Biochemist: How does an antibody grip a surface made mostly of leucine, isoleucine and aromatic side chains, with few polar groups to steer it? That is the problem at this site on a bacterial glycosyltransferase subfamily 4-like N-terminal domain-containing protein.

The target: MNVGIDISQVVYEGTGVGRYVREMVKQIIQLDTNNTYVLFGSSLRQRNKLETFCDEVKNSNPSVKTVIISLPPTILDWLWNILHIIPIPWFTGPLDVFWSSDWTQPPLGKGVRGITTIHDVSFLHYPESFDKTIISVQNHRLKWAKRECQHFLCDSEATKRDAEKLLHIDPSRLSVIYPGYSSALNT

The starting Fv: VH: EVKLVESGGGLVQPGGSRKLSCAASGFNFDDDVMAWVRQAPGKGPEWVAFILNGPGIKYYADTVTGRFTISRENAKNTLYLEMSSLRSEDTAMYYCARLDPDLEYLGALKYWGQGTSVTVSS VL: DVVMTQTPLSLPVSLGDQASISCRSSQSLDDLDADLFIHWYLQKPGQSPKLLIYKVSNRASGVPDRFSGSGSGTDFTLKISRVEAEDLGVYFCSQAVQPPITFGGGTKLEIK

Structural biologist: All the structures and binding effects here come from prediction, not from the bench. HC and LC mark the antibody's heavy and light chains, each numbered sequentially; unmarked residues are the target's.

Biochemist: Characterise the binding outcome of HC P55K with HC L99I.

Structural biologist: Greatly impaired binding is predicted. HC Pro55 in CDR-H2 rests on Phe91, and HC Leu99 in CDR-H3 on Trp78. The variant cannot be placed reliably; either the charge or the shifted branch might disturb these aromatic contacts.

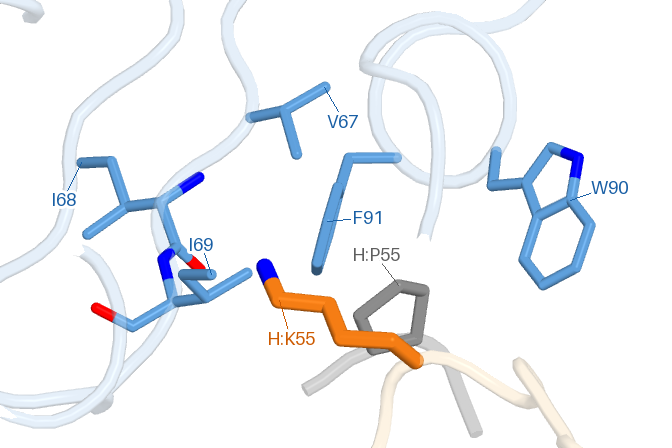
HC P55K overlaid on the earlier pose near Ile69, Trp90 and Phe91, with the old side chain gray, the new orange and the target blue. Dashes in these pictures mark polar contacts in a single prediction; the text counts only contacts that most of the models share.

Biochemist: Does HC D31E help or hurt?

Structural biologist: It hurts badly in the prediction. HC Asp31 in CDR-H1 lies against Leu44. Glutamate adds just a methylene, yet the pose becomes uncertain, and the contacts don't say why.

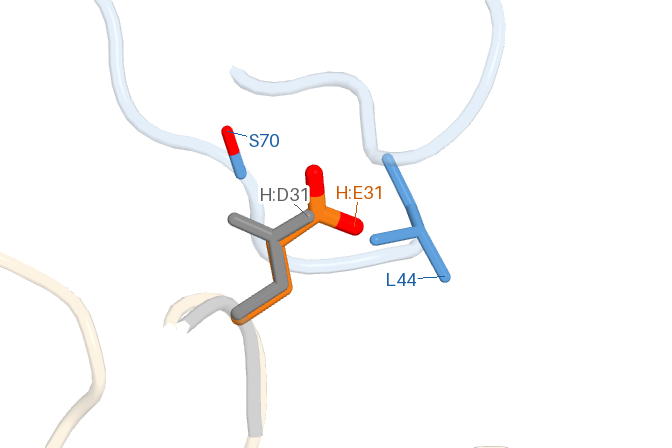
HC D31E overlaid on the earlier pose beside Leu44 and Ser70.

Biochemist: Is the variant with HC F50M and LC A96F a stronger binder?

Structural biologist: No, it's predicted to be far weaker, with no dependable pose. HC Phe50 covers Leu79, Ile85 and Ile86, while LC Ala96 nestles against Trp78 and hydrogen-bonds to it through the backbone. Losing one ring may loosen the fit, or adding the other may crowd it.

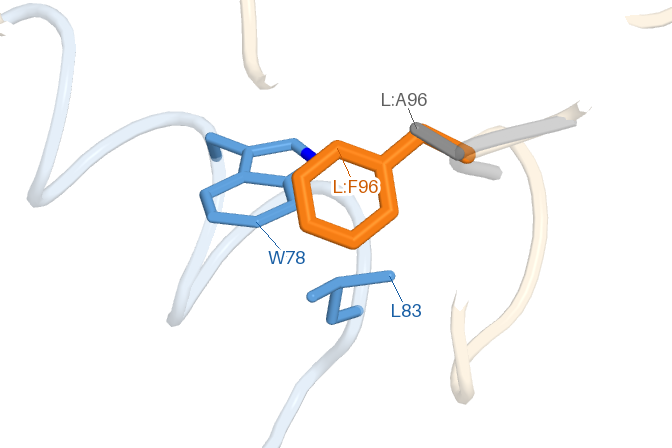
LC A96F overlaid on the earlier pose near Trp78 and Leu83.

Biochemist: Would HC D31A with LC L36M make the binder better?

Structural biologist: Probably not; it looks much worse, and its placement is unclear. Alanine shortens the side chain meeting Leu44, while LC Leu36 has no lasting target contact to lose. Either could be responsible.

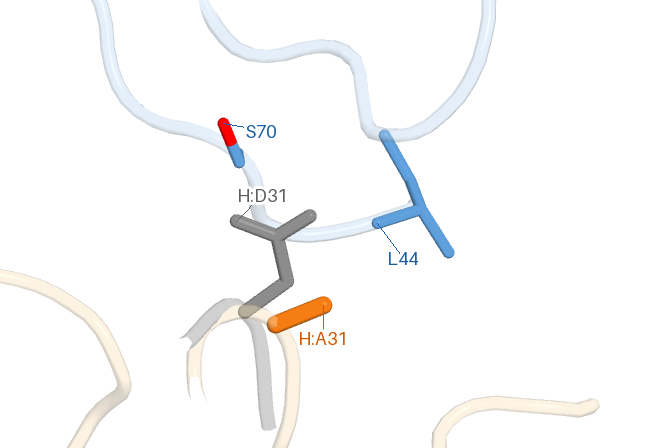
HC D31A overlaid on the earlier pose beside Leu44 and Ser70.

Biochemist: Does HC K58V with LC D31V beat the best design so far?

Structural biologist: No, it's predicted to be a far poorer binder. HC position 58 loses its slight touch on Trp90, but LC Val31 reaches His140, HC Val33 gains Ile75 and HC Leu52 gains Leu71. Those gains leave the drop unexplained.

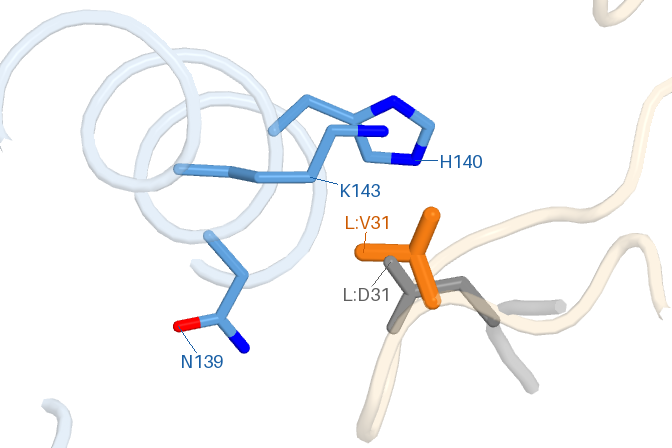
LC D31V near Asn139, His140 and Lys143.

Biochemist: Characterise the outcome of HC F50E with HC L99I.

Structural biologist: Severely impaired binding is predicted, without a trustworthy pose. Burying a carboxylate against Leu79, Ile85 and Ile86 should be costly, though the substitution beside Trp78 may contribute.

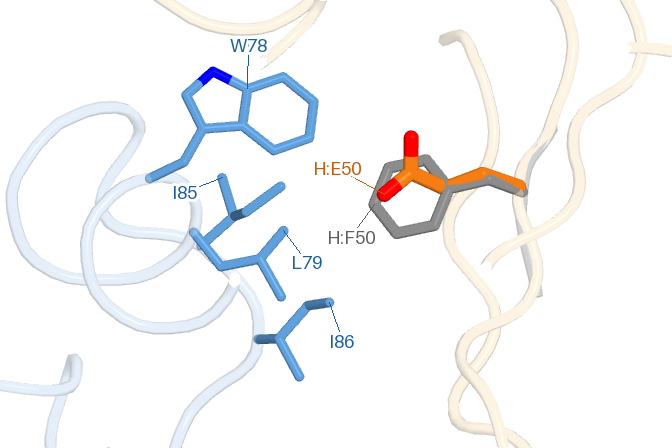
HC F50E overlaid on the earlier pose among Trp78, Leu79, Ile85 and Ile86.

Biochemist: Does HC I57P help or hurt?

Structural biologist: It's predicted to hurt greatly. Proline meets Ile86, Trp90 and Phe91 just as isoleucine does, so the contacts offer no explanation. Its ring might strain the CDR-H2 backbone.

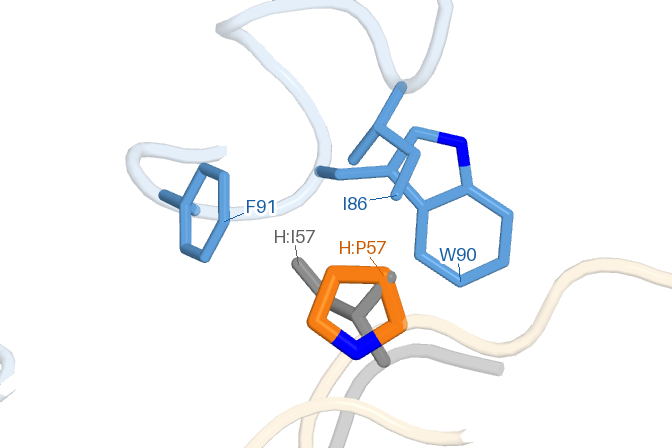
HC I57P against Ile86, Trp90 and Phe91.

Biochemist: Is the variant with HC K58F and HC L103V stronger?

Structural biologist: No, much weaker in the model. HC Phe58 only grazes Trp90, as the lysine does, and the shorter HC Val103 loses leucine's contact with Thr74. Their effects can't be separated.

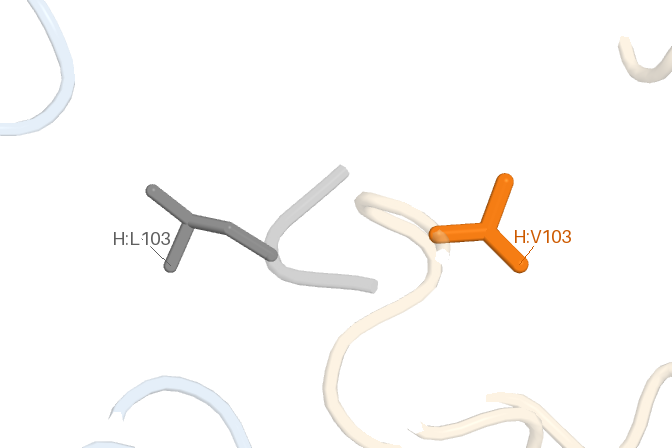
HC L103V with the old binder overlaid on the new pose, and no target residue close enough to draw.

Biochemist: Would HC L103I alone make the binder better?

Structural biologist: Probably not; it looks far worse. Leucine touches Thr74, but its isomer leaves the pose in doubt. Isoleucine and valine both branch next to the backbone, which may suit this part of CDR-H3 poorly.

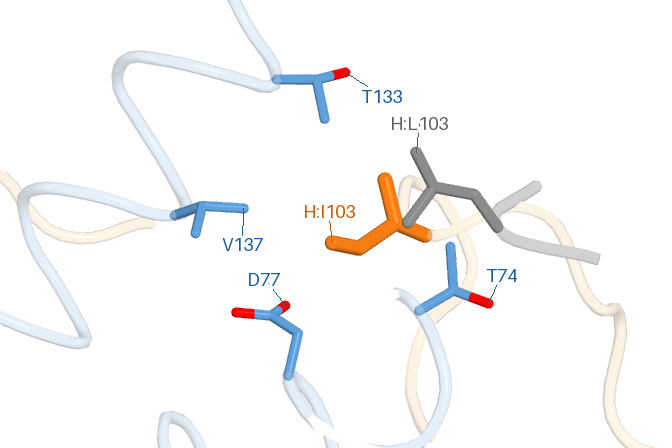
HC L103I near Thr74, Asp77, Thr133 and Val137.

Biochemist: Does HC P101F improve on the best design so far?

Structural biologist: Yes, it's predicted to be the better binder, and it carries forward. HC Pro101 offers only a backbone hydrogen bond to Thr74. Phenylalanine keeps that and lays its ring against Leu44, Pro72 and Ile75, probably shielding nonpolar surface from water. HC Pro55 also picks up Ile69.

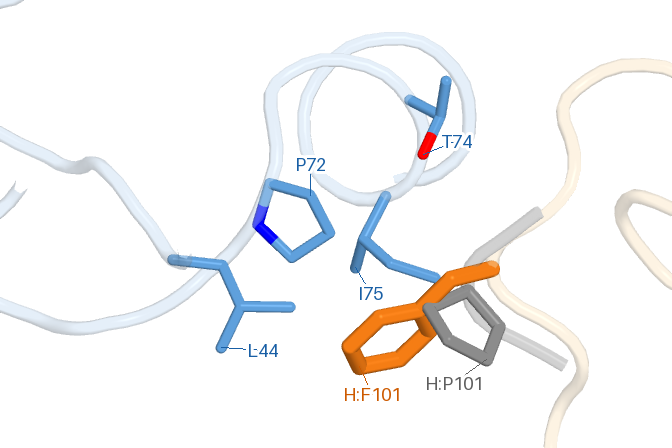
HC P101F among Leu44, Pro72, Thr74 and Ile75.

Biochemist: Characterise the outcome of adding HC G54V and LC V97A.

Structural biologist: Improved binding is predicted, so both stay. HC Gly54 has no steady contact, whereas valine meets Ile69, Leu71 and Phe91. LC position 97 skims Ile82 and Leu83 either way. HC Pro55 gives up Ile69, and LC Phe37 regains Trp78. Filling that hydrophobic space is a plausible cause, but neither substitution is tried alone.

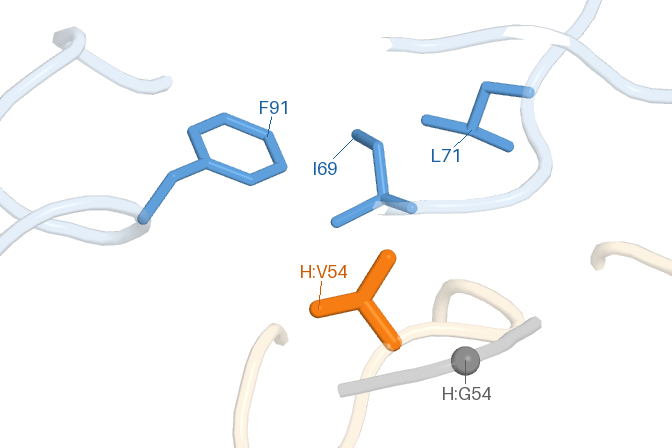
HC G54V beside Ile69, Leu71 and Phe91.

Biochemist: Does HC P55R help or hurt?

Structural biologist: It hurts, by prediction. HC Pro55 now has no persistent contact. Arginine reaches Val67 and Phe91 and hydrogen-bonds to the Phe91 backbone, but HC Val54 loses Phe91. That trade, or the loss of proline's rigidity, may outweigh the new bond.

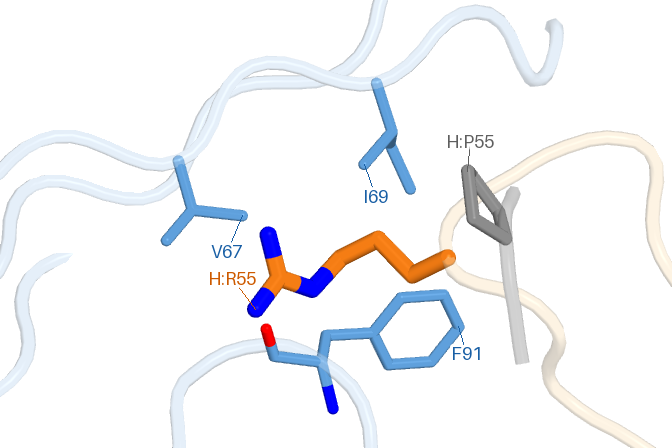
HC P55R near Val67, Ile69 and Phe91.

Biochemist: Is the variant with HC D31E and HC L103E stronger?

Structural biologist: No, it's predicted to bind about as well, and isn't kept. HC Glu31 retains Leu44 and forms a salt bridge with Arg45. HC Glu103 touches Thr74, which the leucine no longer holds. Desolvating the charges may offset those gains. HC D31E is tolerated in this setting, so its earlier effect seems to depend on context.

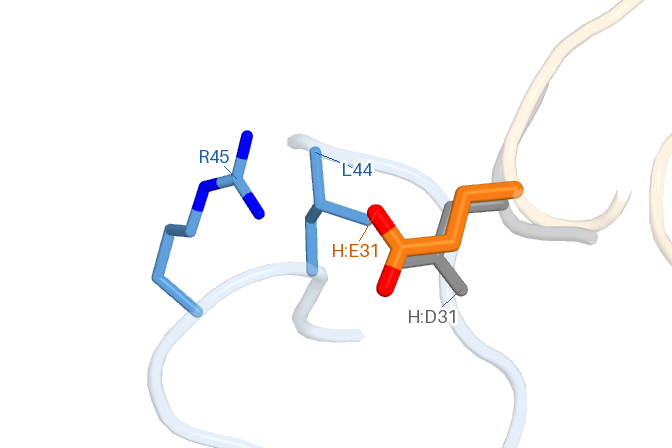
HC D31E beside Leu44 and Arg45.

Biochemist: Would HC L52Y make the binder better?

Structural biologist: Probably not; it looks much worse, with no convincing pose. HC Leu52 fits against Leu79 and Phe91, where a bulkier ring with a hydroxyl may find neither room nor a polar partner.

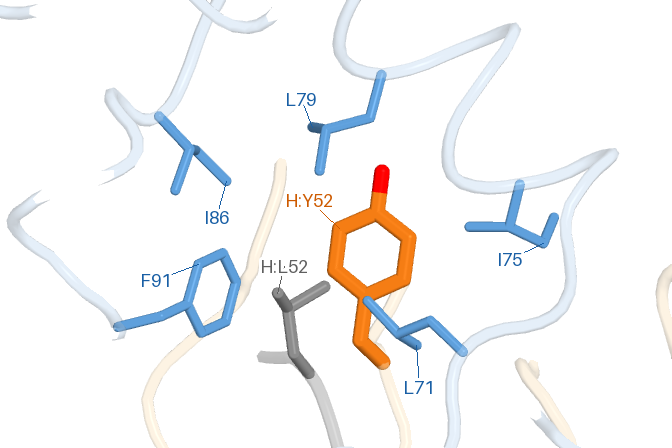
HC L52Y overlaid on the earlier pose among Leu71, Ile75, Leu79, Ile86 and Phe91.

Biochemist: Does HC F101Y with LC I101Y beat the best design so far?

Structural biologist: No, it's predicted to be far poorer. HC Tyr101 keeps Leu44, Pro72 and Ile75 and restores a backbone hydrogen bond to Thr74 that has since lapsed, while LC Asp35 gains a salt bridge with Lys132. But LC Tyr101 loses isoleucine's contact with Trp78. That is my suspect, though the HC hydroxyl could also cost something.

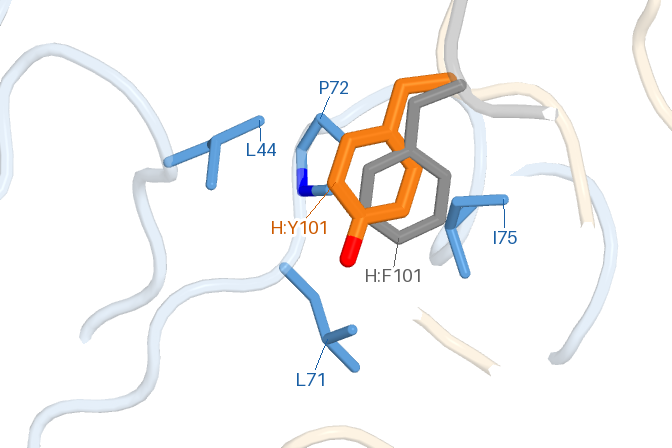
HC F101Y near Leu44, Leu71, Pro72 and Ile75.

Biochemist: Which design is best overall?

Structural biologist: The one with HC G54V, HC P101F and LC V97A. Its modelled interface is confident, and it is predicted to bind far better than the start.

Its sequence: VH: EVKLVESGGGLVQPGGSRKLSCAASGFNFDDDVMAWVRQAPGKGPEWVAFILNVPGIKYYADTVTGRFTISRENAKNTLYLEMSSLRSEDTAMYYCARLDFDLEYLGALKYWGQGTSVTVSS VL: DVVMTQTPLSLPVSLGDQASISCRSSQSLDDLDADLFIHWYLQKPGQSPKLLIYKVSNRASGVPDRFSGSGSGTDFTLKISRVEAEDLGVYFCSQAAQPPITFGGGTKLEIK

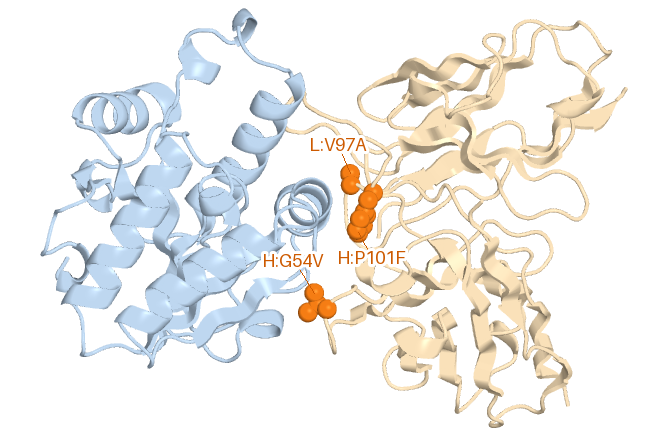
The final complex, with the target pale blue, the binder pale orange and side chains differing from the start as orange spheres.

Biochemist: So what does this target want?

Structural biologist: The predictions favor closely fitted nonpolar side chains. Trp78 is surrounded by aliphatic HC Leu99, HC Leu106 and LC Ile101, aromatic LC Phe37 and small LC Ala96. HC Phe50, Leu52, Ile57 and Tyr59 together cover Leu79, Ile85, Ile86, Trp90 and Phe91, while LC Pro99 meets Leu83 and Ile85. The models favor extending that cover with phenylalanine at HC 101 and probably valine at HC 54. Polar links complete the site: HC Asn53 to the Ser70 backbone and LC Asp35 to Ser136.

They disfavor tyrosine at HC 52, proline at HC 57, isoleucine at HC 103 and arginine at HC 55. Paired substitutions also caution against replacing HC Phe50 or the residues around Trp78. An extra salt bridge or hydrogen bond is no guarantee of better predicted binding on this oily surface.